# Designing a minibinder for a DUF4258 protein

A tyrosine, able to offer both an aromatic face and a hydrogen bond, sits on one of the strands that form this binding site. It belongs to the target, a DUF4258 domain-containing protein from Thermoproteota, shown here as what may be a single domain. The binder is a helical, 70-residue minibinder.

Target sequence: MSVEKCISKPGAVTVSLVEGYIQVNNNTPCHLHVKALEVEHTITTLVYEPGSIEPTKSAKRHIRERINVDAVIPPGDRLRIYFGPHENVDRVVVIVGDEYGREYRIVTPIVRFEEEEKGKE

Starting binder: NKEIDIFKKVIFDRYMKLIFKGFKENDEDLVLYILEQFKKDFKRFGDKALEEAFNKAAEAYKILRKKKRQ

Folding the sequences together gives this model.
């Protein structure tokens, strides 16, 4: 079965944020070669004056990172990538490859609840 | 359901790319932010290899900062 066919159904690959991890679930009957994740997130830095609790300056940086993973996820398994305790992840695109070097971009909704505790049961 | 956890390699690669991005864009606040997150992570996980990687990254930053301030 081709990779394109494996990932064609809704919910084939899902993404959740769990305790600082990005989790990529392979809900297909296929082995999926995840080449990379493209993660869009925002970092805010603040500058405080000495002895003050109010910042004098702030700046937001919208950052798109390509995280090279190069891992095969067996059917029914998941990939966990530690990203950090920051909850400003806006988008995750899963990049899946085939044996011919073609890349397939999978955009899926991110689950943000504390589902990791329930999903481990 | 099995889990594949490659966090050590990914953490180092990510942080180094962001530090480089910060230097390339002359964004010292970003570099310092990422170094602090890297430090928190090696302390959280207690990993000696990750600590050594952080020490190398921090040393590289100090060298680059000196050149930039000249």

Every structure and outcome here comes from computation, with no assay behind it. Each round makes substitutions in the running best and is compared with it.

## Round 1: L30D and I34L

In which direction do L30D and I34L shift affinity for the target?

Prediction: Downward; affinity likely drops sharply. Binder Leu30, on helix 2, rests against target Ile43 and Arg61, while Ile34 only grazes Ile43. The variant has no reliable pose, but putting a charge beside that isoleucine is plausibly costly.

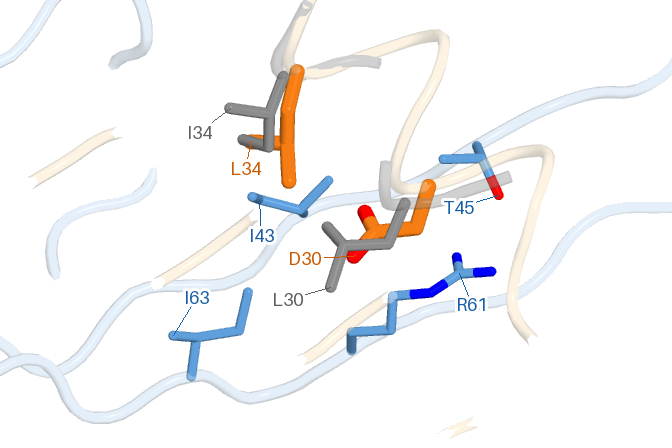
L30D and I34L laid onto the earlier pose near target Ile43 and Arg61, with old side chains gray, new ones orange and target residues blue. Only one of the repeated predictions is pictured each time, with dashes for its possible hydrogen bonds; some don't hold up in repeat predictions, and the text doesn't count them.

## Round 2: K9R and V10I

Is the K9R, V10I variant a weaker or stronger partner?

Prediction: Stronger, it appears. On binder helix 1, Arg9 hydrogen-bonds to the backbone of target Val69, where lysine had no lasting contact. Ile10 keeps valine's packing against target Ile67 and Ile81 and may fill that hydrophobic patch more fully. Either could help, and both carry forward.

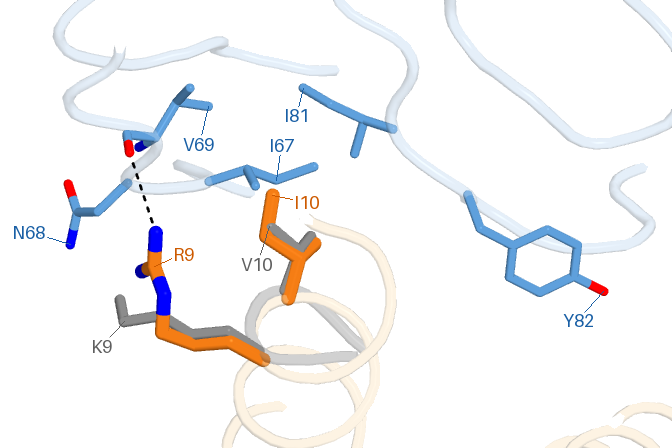
V10I and K9R beside target Ile67, Val69 and Ile81.

## Round 3: K2T and D41E

What happens to binding when the binder carries K2T and D41E?

Prediction: Binding probably deteriorates a great deal. Thr2 loses lysine's packing on target Asp77 and its backbone hydrogen bond with Arg78. Binder Glu41 meets target Tyr82 as aspartate did, but binder Leu30 loses its packing. The longer acid may displace helix 2, though neither substitution is tested alone.

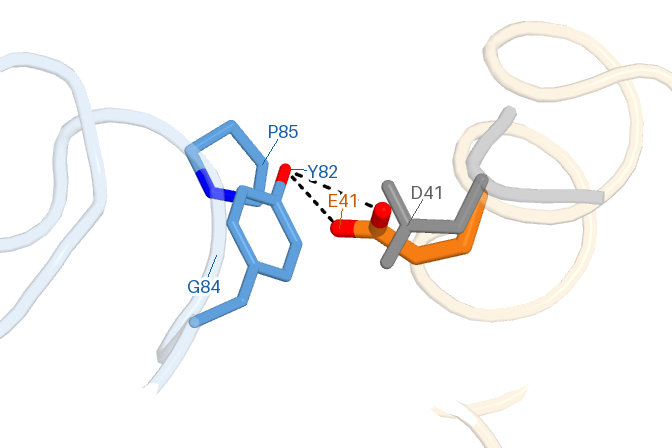
D41E beside target Tyr82.

## Round 4: R14Y and D29N

Do R14Y and D29N bring about stronger binding than that of the running best?

Prediction: No, binding weakens greatly, and the variant cannot be placed reliably. Binder Arg14, on helix 1, forms a salt bridge with target Glu65, lies against Ile67 and Phe83, and hydrogen-bonds to the Phe83 backbone. Tyrosine cannot supply that charge. Binder Asp29 only skims the target, making it the less likely cause.

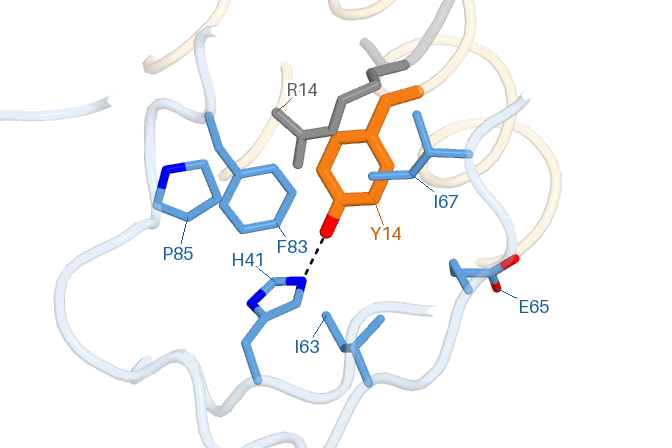
R14Y among target Glu65, Ile67 and Phe83.

## Round 5: I4V and L30I

Is binding better after I4V and L30I, or not?

Prediction: Not better; it is worse. Binder Ile4 packs against target Leu79 and makes backbone hydrogen bonds with Arg80 and Arg78, all of which Val4 loses. Binder Ile30 keeps leucine's partners, so the contacts point tentatively to position 4.

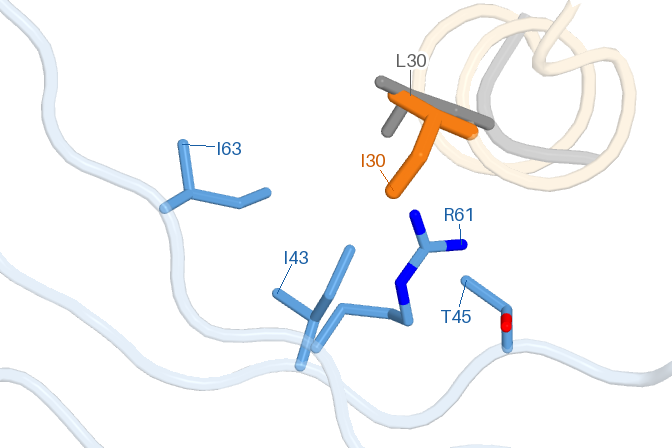
L30I beside target Ile43 and Arg61.

## Round 6: L18Q and R44V

Which way do L18Q and R44V move affinity?

Prediction: Downward, likely by a lot, with no trustworthy pose. Binder Leu18 lies against target Ile63 and Glu65, and binder Arg44 hydrogen-bonds to target Tyr82. Glutamine may suit the first spot poorly, and valine's side chain cannot make that bond.

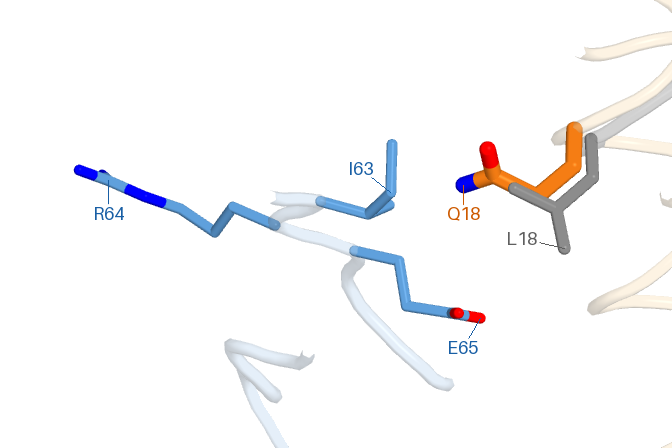
L18Q near target Ile63 and Glu65.

## Round 7: F7N and E25D

Do F7N and E25D make a weaker or stronger partner?

Prediction: A stronger one, it appears. Binder Phe7 rests on target Tyr82, whereas Asn7 hydrogen-bonds to the backbone of Arg80 and Tyr82 and packs against Ile81. A small amide seems well suited to this strand's exposed backbone. Binder Glu3 and Arg9 also gain backbone bonds, while position 25 stays off the interface. Both substitutions are kept.

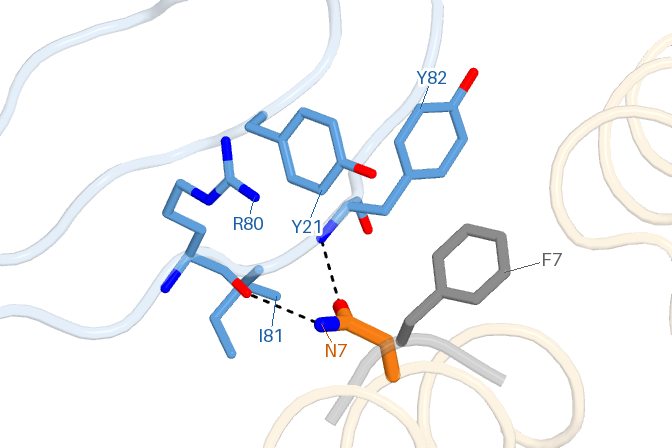
F7N beside target Arg80, Ile81 and Tyr82.

## Round 8: I19L, Y33F and I34H

What becomes of binding with I19L, Y33F and I34H?

Prediction: Binding probably improves. Binder Phe33 covers target Ile43 and Thr45 as tyrosine did, and neither Leu19 nor His34 holds a contact. Elsewhere, binder Lys17 gains a bond to the backbone of target Arg66, while some other contacts fade. The contacts do not clearly explain the gain, but all three substitutions carry forward.

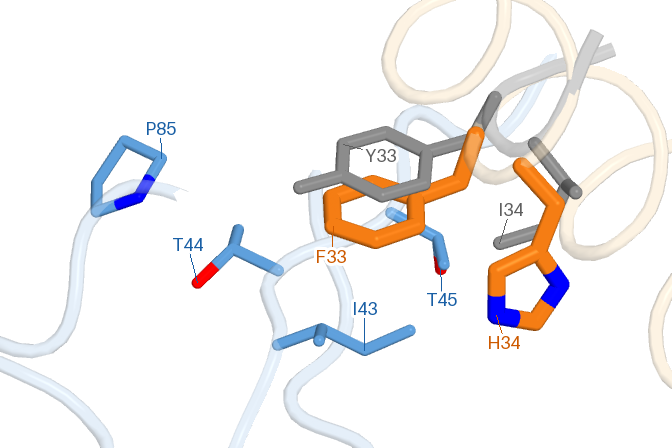
Y33F and I34H near target Ile43, Thr44 and Thr45.

## Round 9: R44N and F45D

Do R44N and F45D strengthen binding over the running best?

Prediction: No, binding weakens considerably. Binder Arg44 and Phe45, on helix 2, both lean on target Tyr82, and neither replacement stays in contact. Short polar side chains probably cover the ring poorly, and a hydrogen bond to it from binder Asp41 does not compensate.

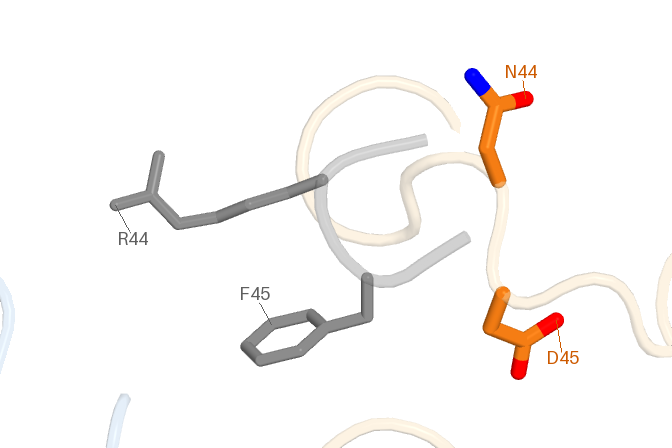
R44N and F45D, with the earlier binder laid onto the variant's pose and no target residue near enough to draw.

## Round 10: R14S and L18Q

Is binding better after R14S and L18Q, or not?

Prediction: It is far worse, and no dependable pose emerges. Serine lacks the reach and charge with which binder Arg14 engages target Glu65 and Phe83. Binder Leu18 also packs against Glu65, so the pair probably disturbs this patch from both sides.

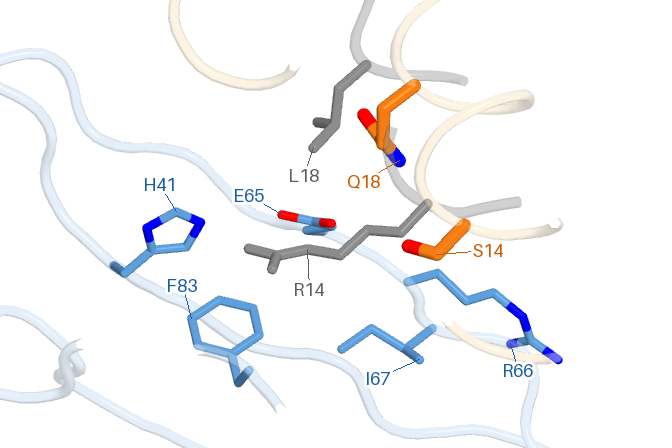
R14S and L18Q near target Glu65, Ile67 and Phe83.

## Round 11: R14H and Q70N

In which direction do R14H and Q70N shift affinity?

Prediction: Downward; affinity likely falls steeply. Binder His14 hydrogen-bonds to target Glu65, but arginine's salt bridge and its contacts with Ile67 and Phe83 are gone. Binder position 70 has no lasting contact either way, which suggests that histidine is an inadequate stand-in.

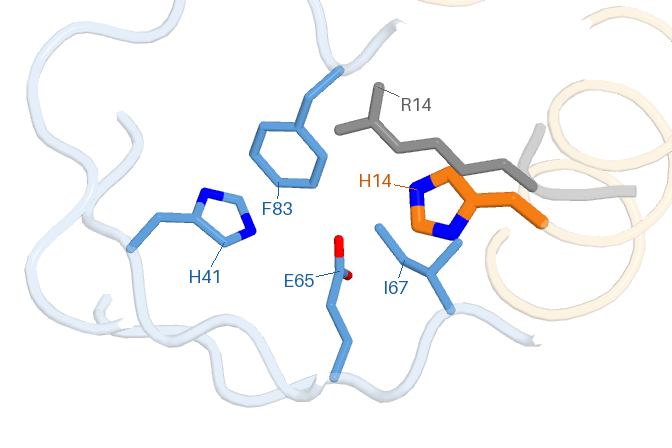
R14H among target Glu65, Ile67 and Phe83.

## Round 12: I6L and F42K

Is the I6L, F42K variant a weaker or stronger partner?

Prediction: Stronger, it appears. Binder Ile6 only brushes target Ala71 and Leu79, while Leu6 settles against Ile81. Branching farther from the backbone may give leucine a better fit. Binder Ile10 and Arg9 also gain contacts with target Ile67 and Asn68, respectively. Position 42 stays out of contact, and both substitutions are retained.

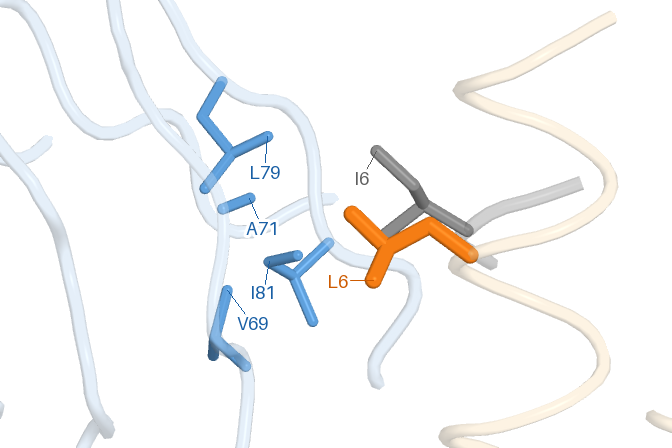
I6L among target Ala71, Leu79 and Ile81.

## Round 13: L6I, N7L and R14K

What happens to binding with L6I, N7L and R14K?

Prediction: Binding probably deteriorates badly. Binder Ile6 slips off target Ile81, and Leu7 cannot make asparagine's hydrogen bonds to the strand. Binder Lys14 still reaches the backbone of target Phe83 but lacks the Glu65 salt bridge. Binder Glu3 also loses its bridge to target Arg80, so no single cause stands out.

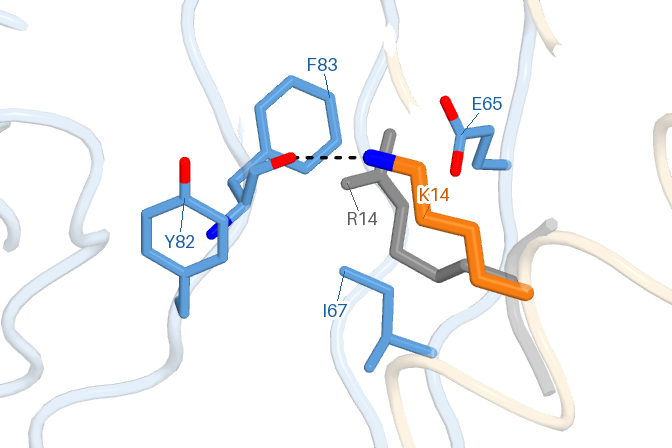
R14K near target Glu65, Ile67 and Phe83.

## Round 14: G22A and F33Y

Do G22A and F33Y give stronger binding than the running best?

Prediction: No; binding roughly matches it. Binder Tyr33 keeps target Ile43 and Thr45 but not Thr44, and position 22 remains off the interface. Either aromatic ring seems to serve. The running best is unchanged.

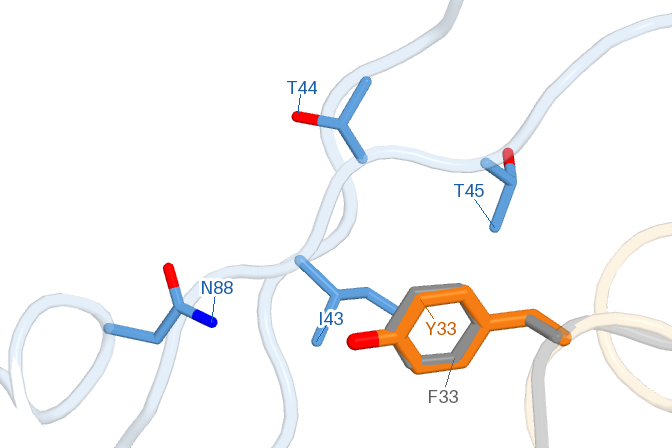
F33Y beside target Ile43, Thr44 and Thr45.

## Round 15: L18N and R44V

Is binding better with L18N and R44V, or not?

Prediction: Not better; it is worse. Binder Asn18 trades leucine's packing on target Glu65 for a hydrogen bond, and Val44 still touches target Tyr82. Binder Leu6, Arg9 and Ile10 each lose a contact, suggesting that helix 1 sits less well.

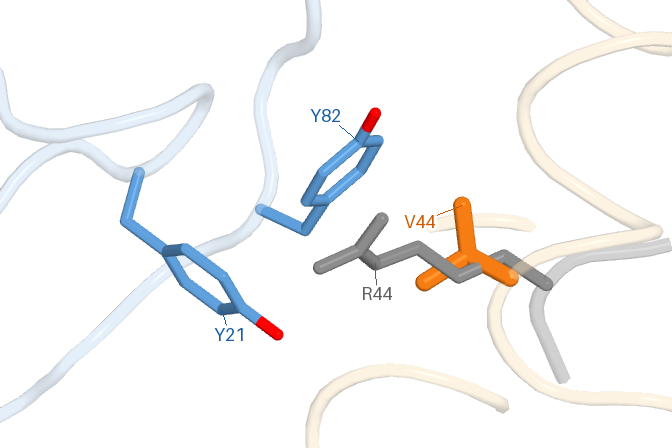
R44V near target Tyr21 and Tyr82.

## Round 16: E3L and R9F

Which way do E3L and R9F shift affinity?

Prediction: Downward; affinity likely drops. Binder Leu3 gives up glutamate's salt bridge with target Arg80, and Phe9 loses arginine's bonds to the backbone of target Asn68 and Val69. Both spots appear to need polar groups that these hydrophobic side chains lack.

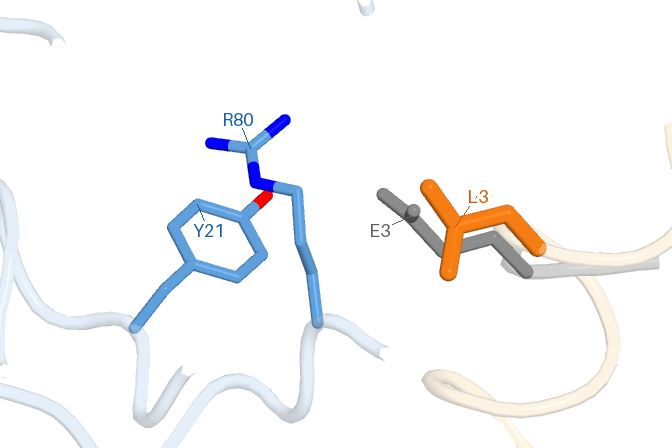
E3L near target Tyr21 and Arg80.

## Round 17: R14K, K17H and L30T

Do R14K, K17H and L30T make a weaker or stronger partner?

Prediction: Much weaker, it appears, with no reliable pose. Binder Lys17 and Leu30 touch the target only lightly in the running best, so suspicion falls on position 14. Lysine keeps the charge but lacks arginine's broad hydrogen-bonding head, which may be needed to span target Glu65 and Phe83.

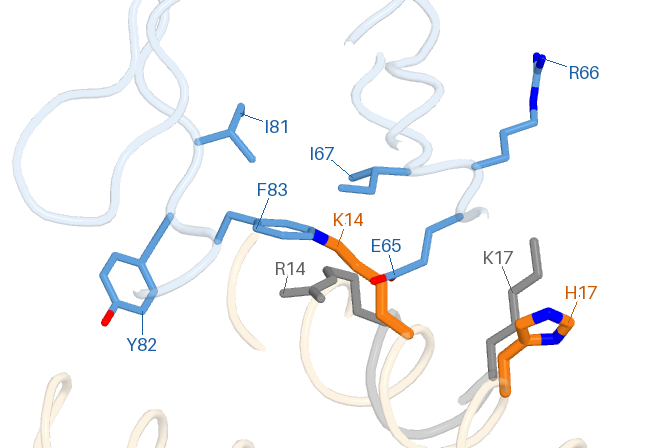
R14K and K17H laid onto the earlier pose near target Glu65, Arg66 and Phe83.

## Round 18: K17Y, L18A and R44W

What happens to binding when the binder carries K17Y, L18A and R44W?

Prediction: Binding probably deteriorates severely. Binder Tyr17 loses lysine's light touch on target Arg66, Ala18 no longer reaches Glu65, and Trp44 merely grazes Tyr21 and Tyr82. Binder Leu6, Arg9 and Ile10 lose contacts too, hinting at a shifted helix.

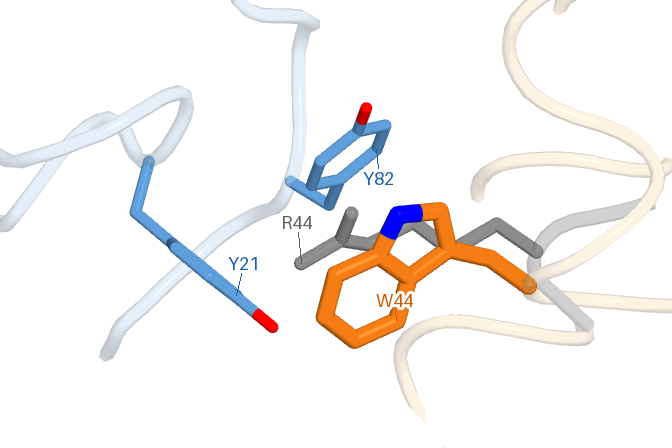
R44W near target Tyr21 and Tyr82.

## The resulting design

The best design overall comes from round 12 and carries I6L, F7N, K9R, V10I, I19L, E25D, Y33F, I34H and F42K. It is predicted to bind far better than the start, with a confidently modelled interface.

Final binder: NKEIDLNKRIIFDRYMKLLFKGFKDNDEDLVLFHLEQFKKDKKRFGDKALEEAFNKAAEAYKILRKKKRQ

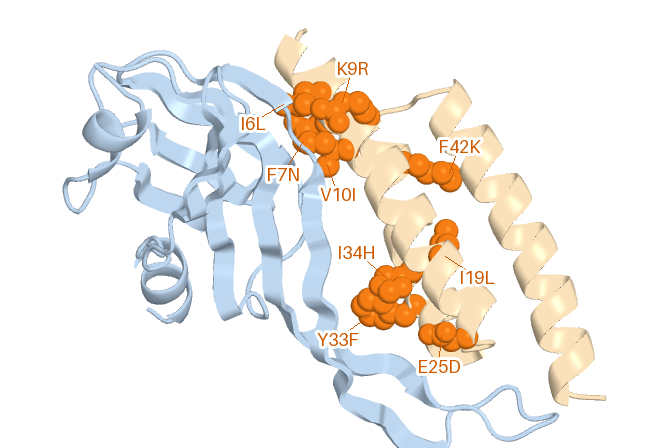
The final complex, with the target pale blue, the binder pale orange and side chains that differ from the start as orange spheres.

## What does this target want from a binder?

On binder helix 1, the predictions favor arginine at position 14, spanning target Glu65, Ile67 and Phe83. They also favor Leu6 and Ile10 on the hydrophobic patch around target Ile81, and Leu18 against Glu65. Polar partners complete this face: binder Glu3 for target Arg80, and Asn7 and Arg9 for exposed target backbone.

On helix 2, the favored designs have an aromatic residue at position 33 over target Ile43 and Thr45, and gather Asp41, Arg44 and Phe45 around target Tyr82. In the preceding loop, binder Asp27 pairs with target Arg61.

The predictions argue against replacing binder Arg14, even with lysine, and against making positions 3, 7 or 9 hydrophobic, swapping out Leu18 or Leu30, or stripping the cover from target Tyr82. Because substitutions always come in groups, each single-position preference remains an inference.